The surface covered by the binder lay on a bacterial VapC family toxin from a type II toxin-antitoxin system. It combined a loop with exposed backbone, a neighboring hydrophobic patch, and helices bearing many charged and polar side chains.

The target sequence was: MILIDTHVLIWLRAGDARLGPICRTELDRALQESELALSAISFWEIELLRNSGRIELRLETAEWRRRLMDEGLIELPVDGETGIRAASLSGFGGDPADRLIVATALAGHRLVTADRRILQWPGTLAKLDATQ

The starting design, a 76-residue minibinder, was: MAKKKKNEKGEPVIVIDEELYVRMQIPRFLESLEEMREAIEKIGLGNVPPEVMESWMRRIDWAPKIFEKAAKYMAQ

Predicted complex (target, then binder):
Amino acid sequence: MILIDTHVLIWLRAGDARLGPICRTELDRALQESELALSAISFWEIELLRNSGRIELRLETAEWRRRLMDEGLIELPVDGETGIRAASLSGFGGDPADRLIVATALAGHRLVTADRRILQWPGTLAKLDATQ
Amino acid sequence: MAKKKKNEKGEPVIVIDEELYVRMQIPRFLESLEEMREAIEKIGLGNVPPEVMESWMRRIDWAPKIFEKAAKYMAQ
């Protein structure tokens, strides 16, 4: 599947121009076809961003999550295996949420992100630059 | 050119408007139909690769949901 990081979801739903037009079209298609995935950790990040005033969302985060799931979004769990994999990543100094998202993608998903540290990470990871 | 909203601390705020997102799906769907029309005109319907045809059919199947959702927001 296509896995997106937290900000890519936010840009997609906000219509933010930082998400490139090719990616926007592909991600909207993938959502409709149940091929778009998000890590469960991203909803933790969304609530933090909302509480700090970095995003504005008229809905409660739980209600927004339900609507996204109804549209076809696939939520991938953060299980113990993912946690171990995230902690074991070498050469990547990302914060815990970034590490968990990368670890989730390493289970067989293509990660769409604009994060330079992830895009430049030398590990074996299928990546797409979200600005395209 | 990007609309820049800031919070009380002067930090940038990204505004998520789900009603606007739903409404914008209509013109995006119409663009998809135009892309389909152009491809058919250029290569002919019988020459459309099967995987492309399957993708088009899924997008068409989605259209009633888009229009139904948009109509609900306009009726409020």

All judgments of binding were computed from predicted structures, not measured. Each mutant was made from the best design so far, called the reference, and compared with it.

The first substitution was Trp62→Leu in the binder's second helix, where tryptophan rested against target Gln32. The complex was predicted to hold together about as before, and the reference stayed. Leucine still reached Gln32, suggesting that a smaller hydrophobic side chain could supply this contact.

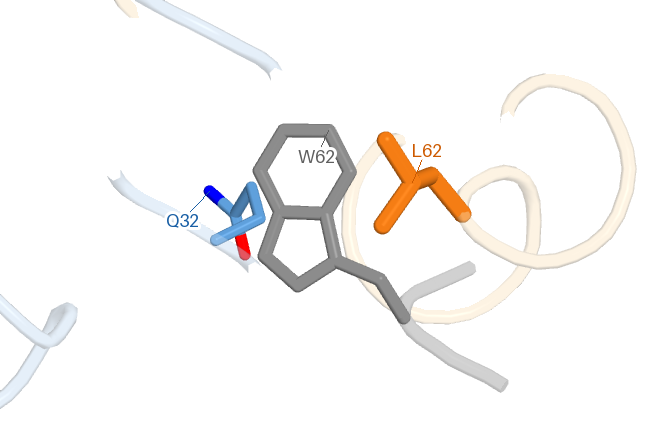
Trp62→Leu beside target Gln32, with the old side chain gray, the new one orange and target residues blue. Dashes in these pictures mark polar contacts in a single prediction; some don't hold up in repeat predictions, and the text doesn't count them.

Ile66→Phe, a turn further along, replaced a residue with no steady target contact. The computed verdict was an improved binder, which became the reference. Phenylalanine lay against target Glu71, probably because its ring reached farther than isoleucine. Nearby, binder Lys69 traded its salt bridge to Glu71 for packing and a backbone hydrogen bond at target Asp70.

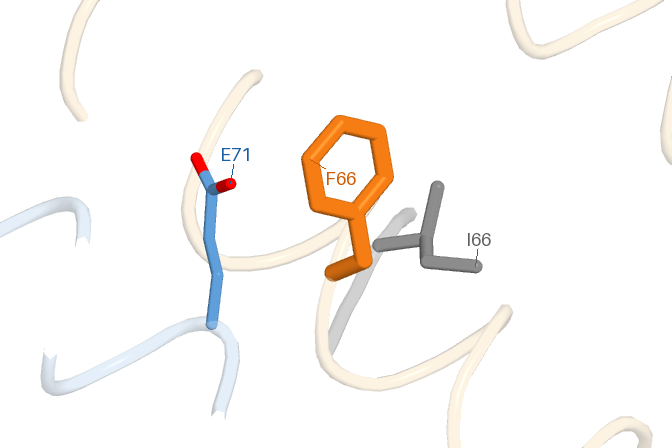
Ile66→Phe near target Glu71, with the old binder laid onto the new pose.

Trp62→Arg removed a tryptophan that now both touched target Gln32 and hydrogen-bonded to the backbone of target Glu71. With arginine, the binder was predicted to grip the target worse. It kept Gln32 but bonded to target Ser34 instead, and the recently gained contacts of binder Phe66 and Lys69 disappeared. A flexible, charged chain apparently supported that arrangement less well than the ring had.

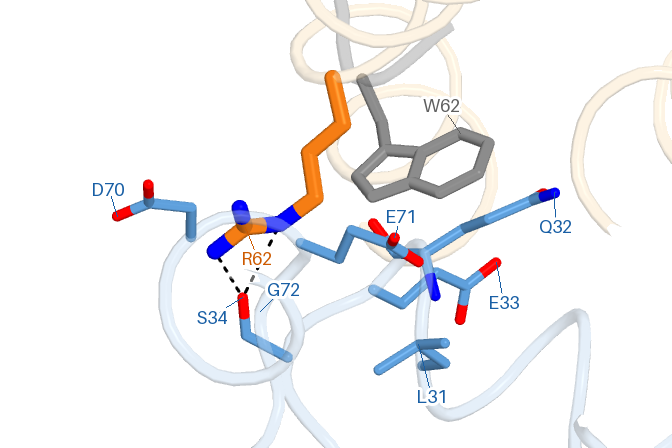
Trp62→Arg among target Leu31, Gln32, Ser34, Asp70 and Glu71.

Tyr21→Val altered the binder's first helix, where tyrosine leaned on target Arg13 and hydrogen-bonded to target Asp28. Carrying valine, the binder was expected to be weaker than the reference. The Arg13 contact survived, but the hydrogen bond went, as did the contacts of binder Phe66 and Lys69 with target Glu71 and Asp70. Valine was probably too short to stand in for tyrosine.

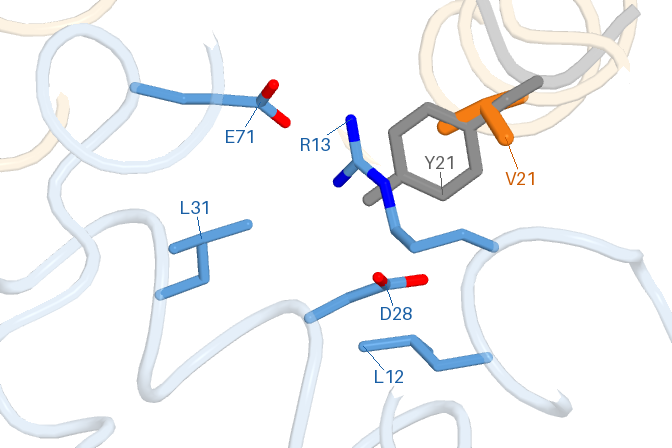
Tyr21→Val with target Leu12, Arg13, Asp28, Leu31 and Glu71.

Tyr73→His, late in the second helix, replaced a ring that touched target Arg67 and hydrogen-bonded to target Asp70. The thing to note was that it left the predicted interaction about the same. Histidine kept the packing without the hydrogen bond, which therefore seemed dispensable. The reference was retained.

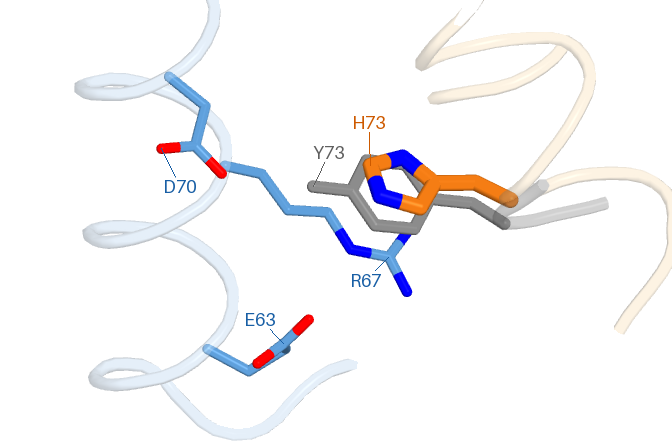
Tyr73→His near target Glu63, Arg67 and Asp70.

Gln25→Ser shortened a first-helix residue that only grazed target Asp28. Set against the reference, this mutant had inferior predicted binding. Serine made no steady contact, and the binder's second helix lost interactions with target Glu33, Asp70 and Glu71. Glutamine may have helped position the helices, since its own faint contact hardly explained the result.

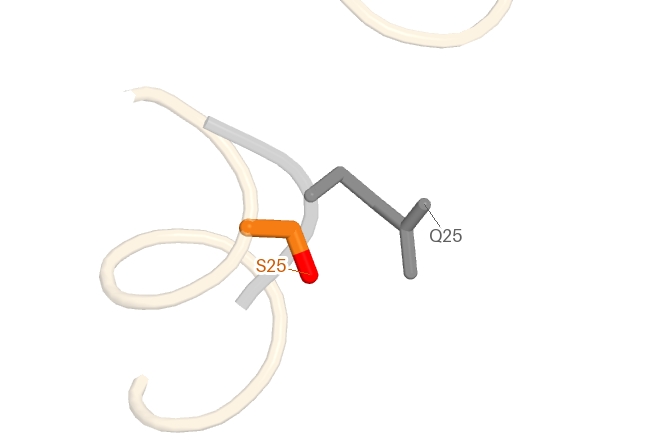
Gln25→Ser, with the old binder laid onto the new pose and no target residue close enough to draw.

Val13→Gln + Ile14→Asn changed the loop preceding the first helix. Valine had rested on target Ile55 and Glu56, while isoleucine touched target Ile10 and paired its backbone with those of target Arg54 and Glu56. Owing to these substitutions, the modelled complex weakened. Asn14 still met Ile10 and added target Ala14 and Asp16, but the backbone bond to Arg54 passed to binder Gln13. Binder Lys5 lost its salt bridge to Glu56, and binder Asn7 its bond to target Gly53. The polar pair probably shifted the loop, though neither substitution could be blamed alone.

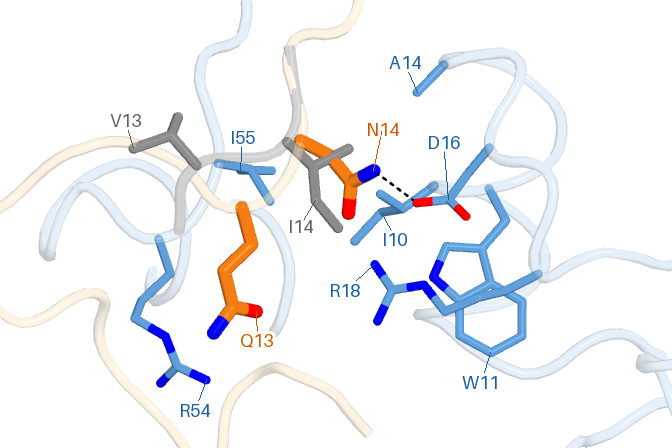
Val13→Gln + Ile14→Asn among target Ile10, Ala14, Asp16, Arg54 and Ile55.

Arg28→Asn removed a first-helix arginine that formed a salt bridge with target Asp28 while sitting near the positive target Arg24. The predicted verdict was an equivalent binder, and arginine stayed. Asparagine only brushed Asp28, so losing an attraction and a repulsion together may have balanced out.

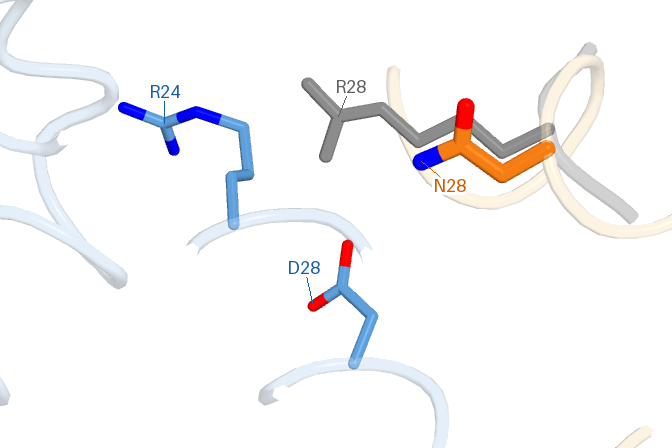
Arg28→Asn facing target Arg24 and Asp28.

Phe66→Trp enlarged the ring lying against target Glu71. With this substitution, the binder's modelled grip was worse. Tryptophan met target Gln32 instead, binder Trp62 lost its bond to the Glu71 backbone, and binder Lys69 returned to its earlier salt bridge. The position seemed selective for shape, with isoleucine falling short and tryptophan too bulky to sit as phenylalanine did.

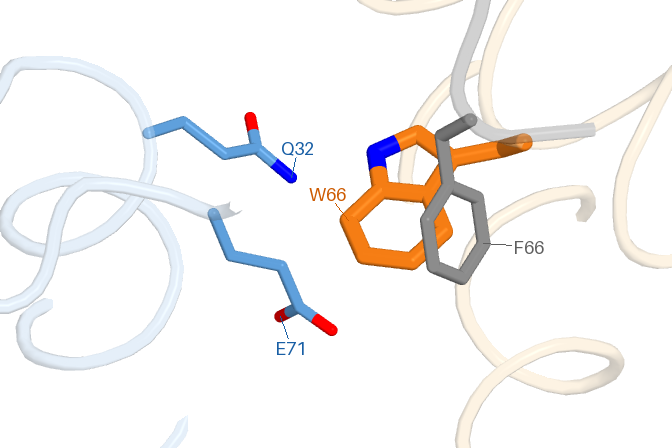
Phe66→Trp with target Gln32 and Glu71, the old binder laid onto the new pose.

Tyr73→Arg again replaced the tyrosine that contacted target Arg67 and Asp70. Carrying arginine, the binder was predicted to be stronger, and it became the reference. The new side chain lay against Arg67 despite their like charges, while binder Arg59 gained packing against target Glu33. The contacts did not clearly explain the gain, although the nearby acidic target residues Glu63, Asp70 and Glu71 may have favored a positive charge that tyrosine and a mostly neutral histidine lacked.

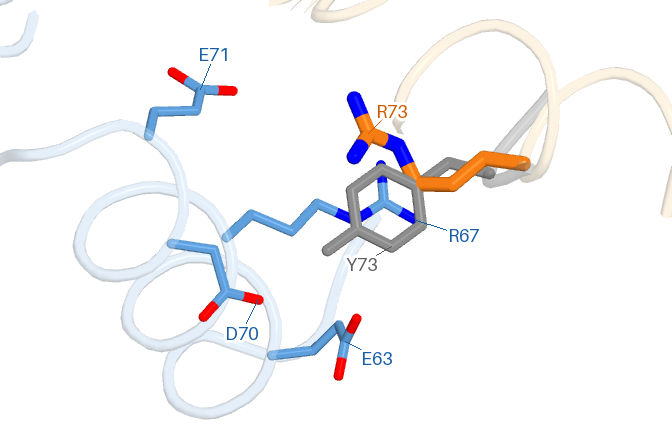
Tyr73→Arg among target Glu63, Arg67, Asp70 and Glu71.

Ile43→Glu put a charge at a first-helix position with no steady target contact. The main point was that the computed interaction hardly changed, so the substitution was not kept. Glutamate also made no contact, presumably because the site lay too far from the target.

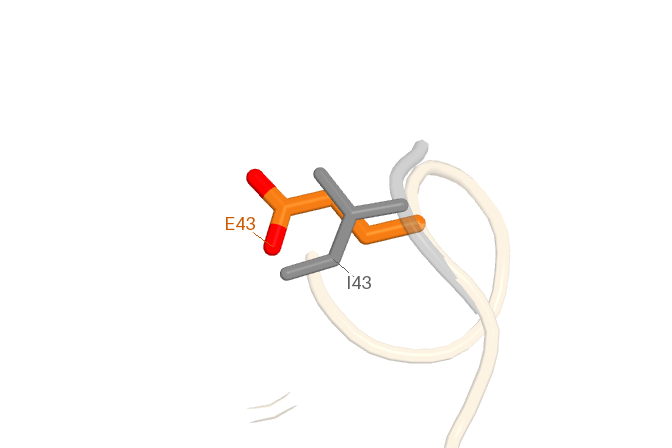
Ile43→Glu, with no target residue close enough to draw.

Ala63→Tyr + Pro64→Leu changed adjacent second-helix residues, neither in steady contact with the target. Set against the reference, the mutant showed superior predicted binding and took its place. Tyr63 packed against and hydrogen-bonded to target Gln32, and binder Met24 reached target Gly15, although binder Arg59 lost its packing and its salt bridge to target Glu33. Leu64 made no steady contact, but replacing proline restored a backbone NH and may have steadied the helix. The two contributions could not be separated.

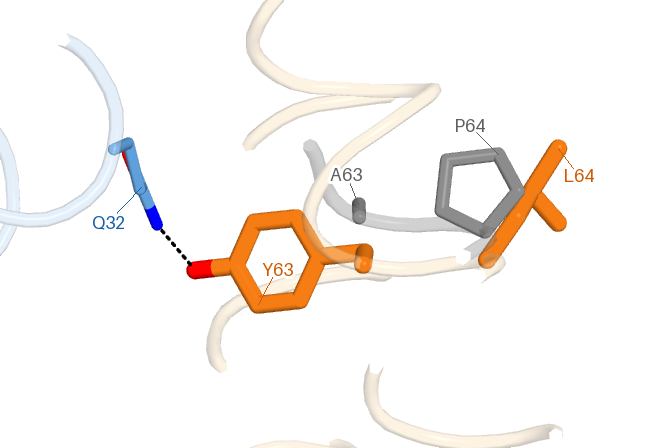
Ala63→Tyr + Pro64→Leu near target Gln32.

Leu45→Ala trimmed a residue in the loop between the helices that had no lasting target contact. After this substitution, the modelled complex held as before, and the reference stayed. Alanine likewise remained clear of the target, which probably accounted for the tolerance.

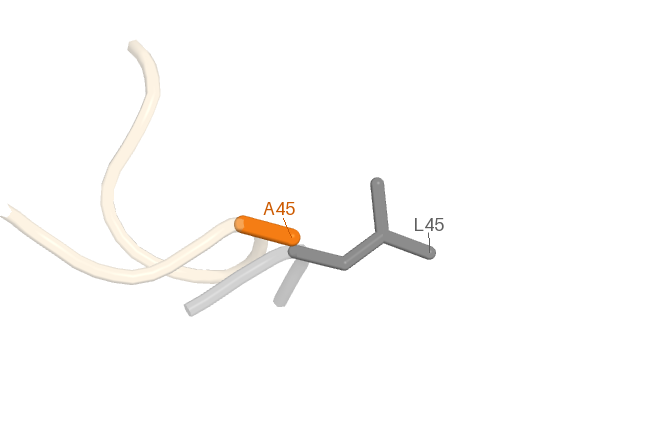
Leu45→Ala, with no target residue near enough to show.

Arg28→Asp + Trp62→Asn involved both helices. Arginine had lain against target Arg24 and paired with target Asp28, while tryptophan touched target Leu31 and Gln32 and bonded to the Glu71 backbone. The computed verdict was an impaired binder. The new aspartate faced the like charge of target Asp28, asparagine retained only Gln32, and binder Ser55 and Tyr63 lost hydrogen bonds to the target. Repulsion and reduced packing were both plausible causes, but neither was isolated.

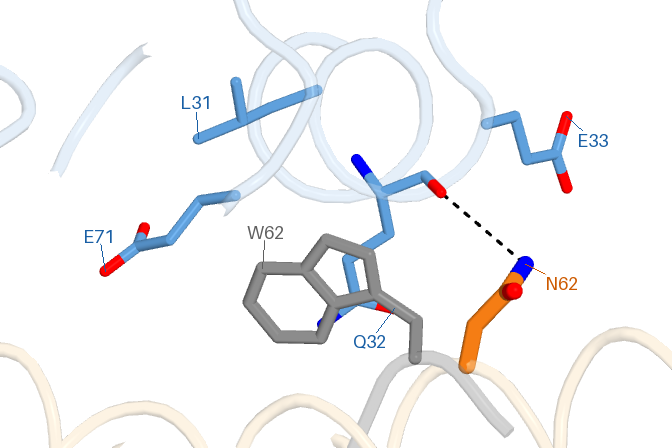
Trp62→Asn with target Leu31, Gln32, Glu33 and Glu71.

Arg59→Leu + Tyr63→Glu replaced two second-helix residues near target Gln32, which arginine skimmed and tyrosine both packed against and hydrogen-bonded to. With this pair, the binder was predicted to grip far worse. Leucine still skimmed Gln32, and glutamate kept a hydrogen bond but not the packing. Binder Ser55 and Arg58 also lost their hydrogen bond and salt bridge to target Glu33. Removing a ring while making the helix more negative beside an acidic target residue was a likely explanation for the pair's effect.

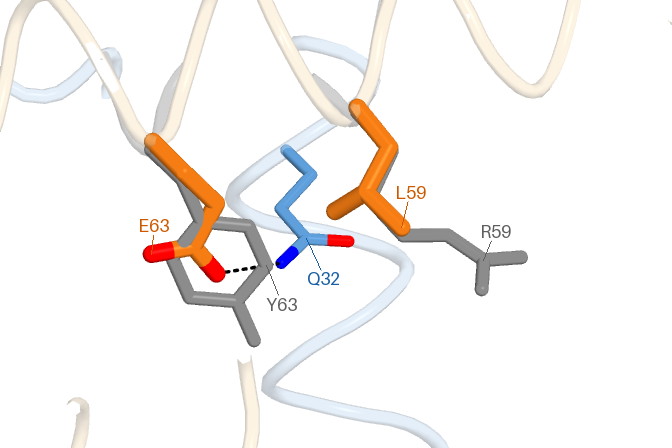
Arg59→Leu + Tyr63→Glu beside target Gln32.

Leu20→Glu + Ser32→Leu changed two first-helix residues without steady target contacts. Carrying both, the binder was expected to bind much like the reference, which was retained. Neither new side chain engaged the target, consistent with these positions contributing little to the interface.

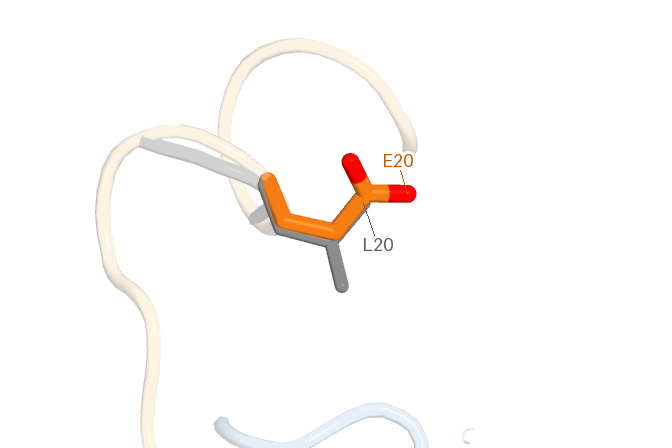
Leu20→Glu, with no target residue close enough to draw.

Tyr21→Val + Arg59→Met replaced a tyrosine that now only rested on target Arg13 and an arginine that grazed target Gln32. The thing to know was that the pair weakened the predicted interaction. Both new residues kept those same contacts, which left the decline unexplained. Valine had already been unfavorable alone, making it the likelier cause, though a cost from methionine could not be excluded.

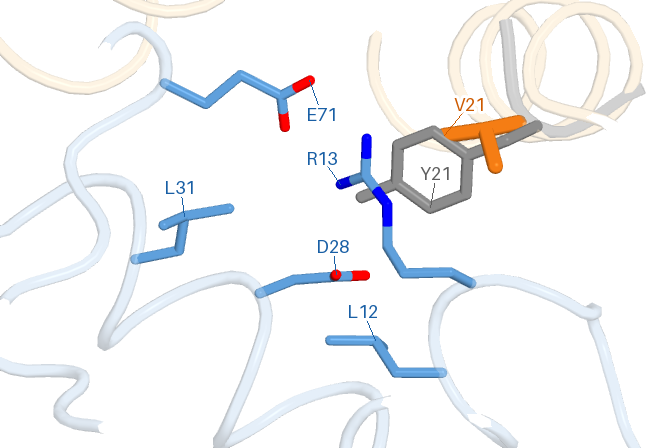
Tyr21→Val among target Leu12, Arg13, Asp28, Leu31 and Glu71.

The best design overall carried Ala63→Tyr + Pro64→Leu + Ile66→Phe + Tyr73→Arg. It was predicted to bind far better than the starting design, and its interface was modelled with confidence.

Its sequence was: MAKKKKNEKGEPVIVIDEELYVRMQIPRFLESLEEMREAIEKIGLGNVPPEVMESWMRRIDWYLKFFEKAAKRMAQ

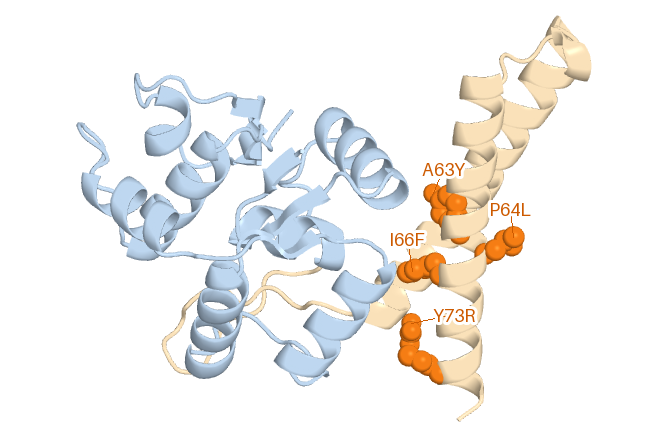
The whole final complex, with the target pale blue, the binder pale orange and side chains that differ from the start as orange spheres.

Taken together, the predictions favored a binder loop with hydrophobic side chains at 13 and 14 and its backbone paired with target Arg54 and Glu56. Beside it, binder Ile16 filled the hydrophobic patch and Glu18 paired with target Arg13, though neither was varied. In the first helix, tyrosine was preferred to valine at 21, and glutamine to serine at 25. The second helix did best with aromatic rings at 62 and 63 around target Gln32 (leucine at 62 was tolerated in the starting design), phenylalanine at 66 against target Glu71, and arginine at 73 near the target's acidic residues. Leucine at 64 was favored together with tyrosine at 63, while binder positions 20, 32, 43 and 45 tolerated the changes tried. The predictions argued against making 13 and 14 polar together, placing arginine at 62 or tryptophan at 66, and combinations that gave up a ring at 62 or 63 while adding negative charge near target Asp28 or Glu33.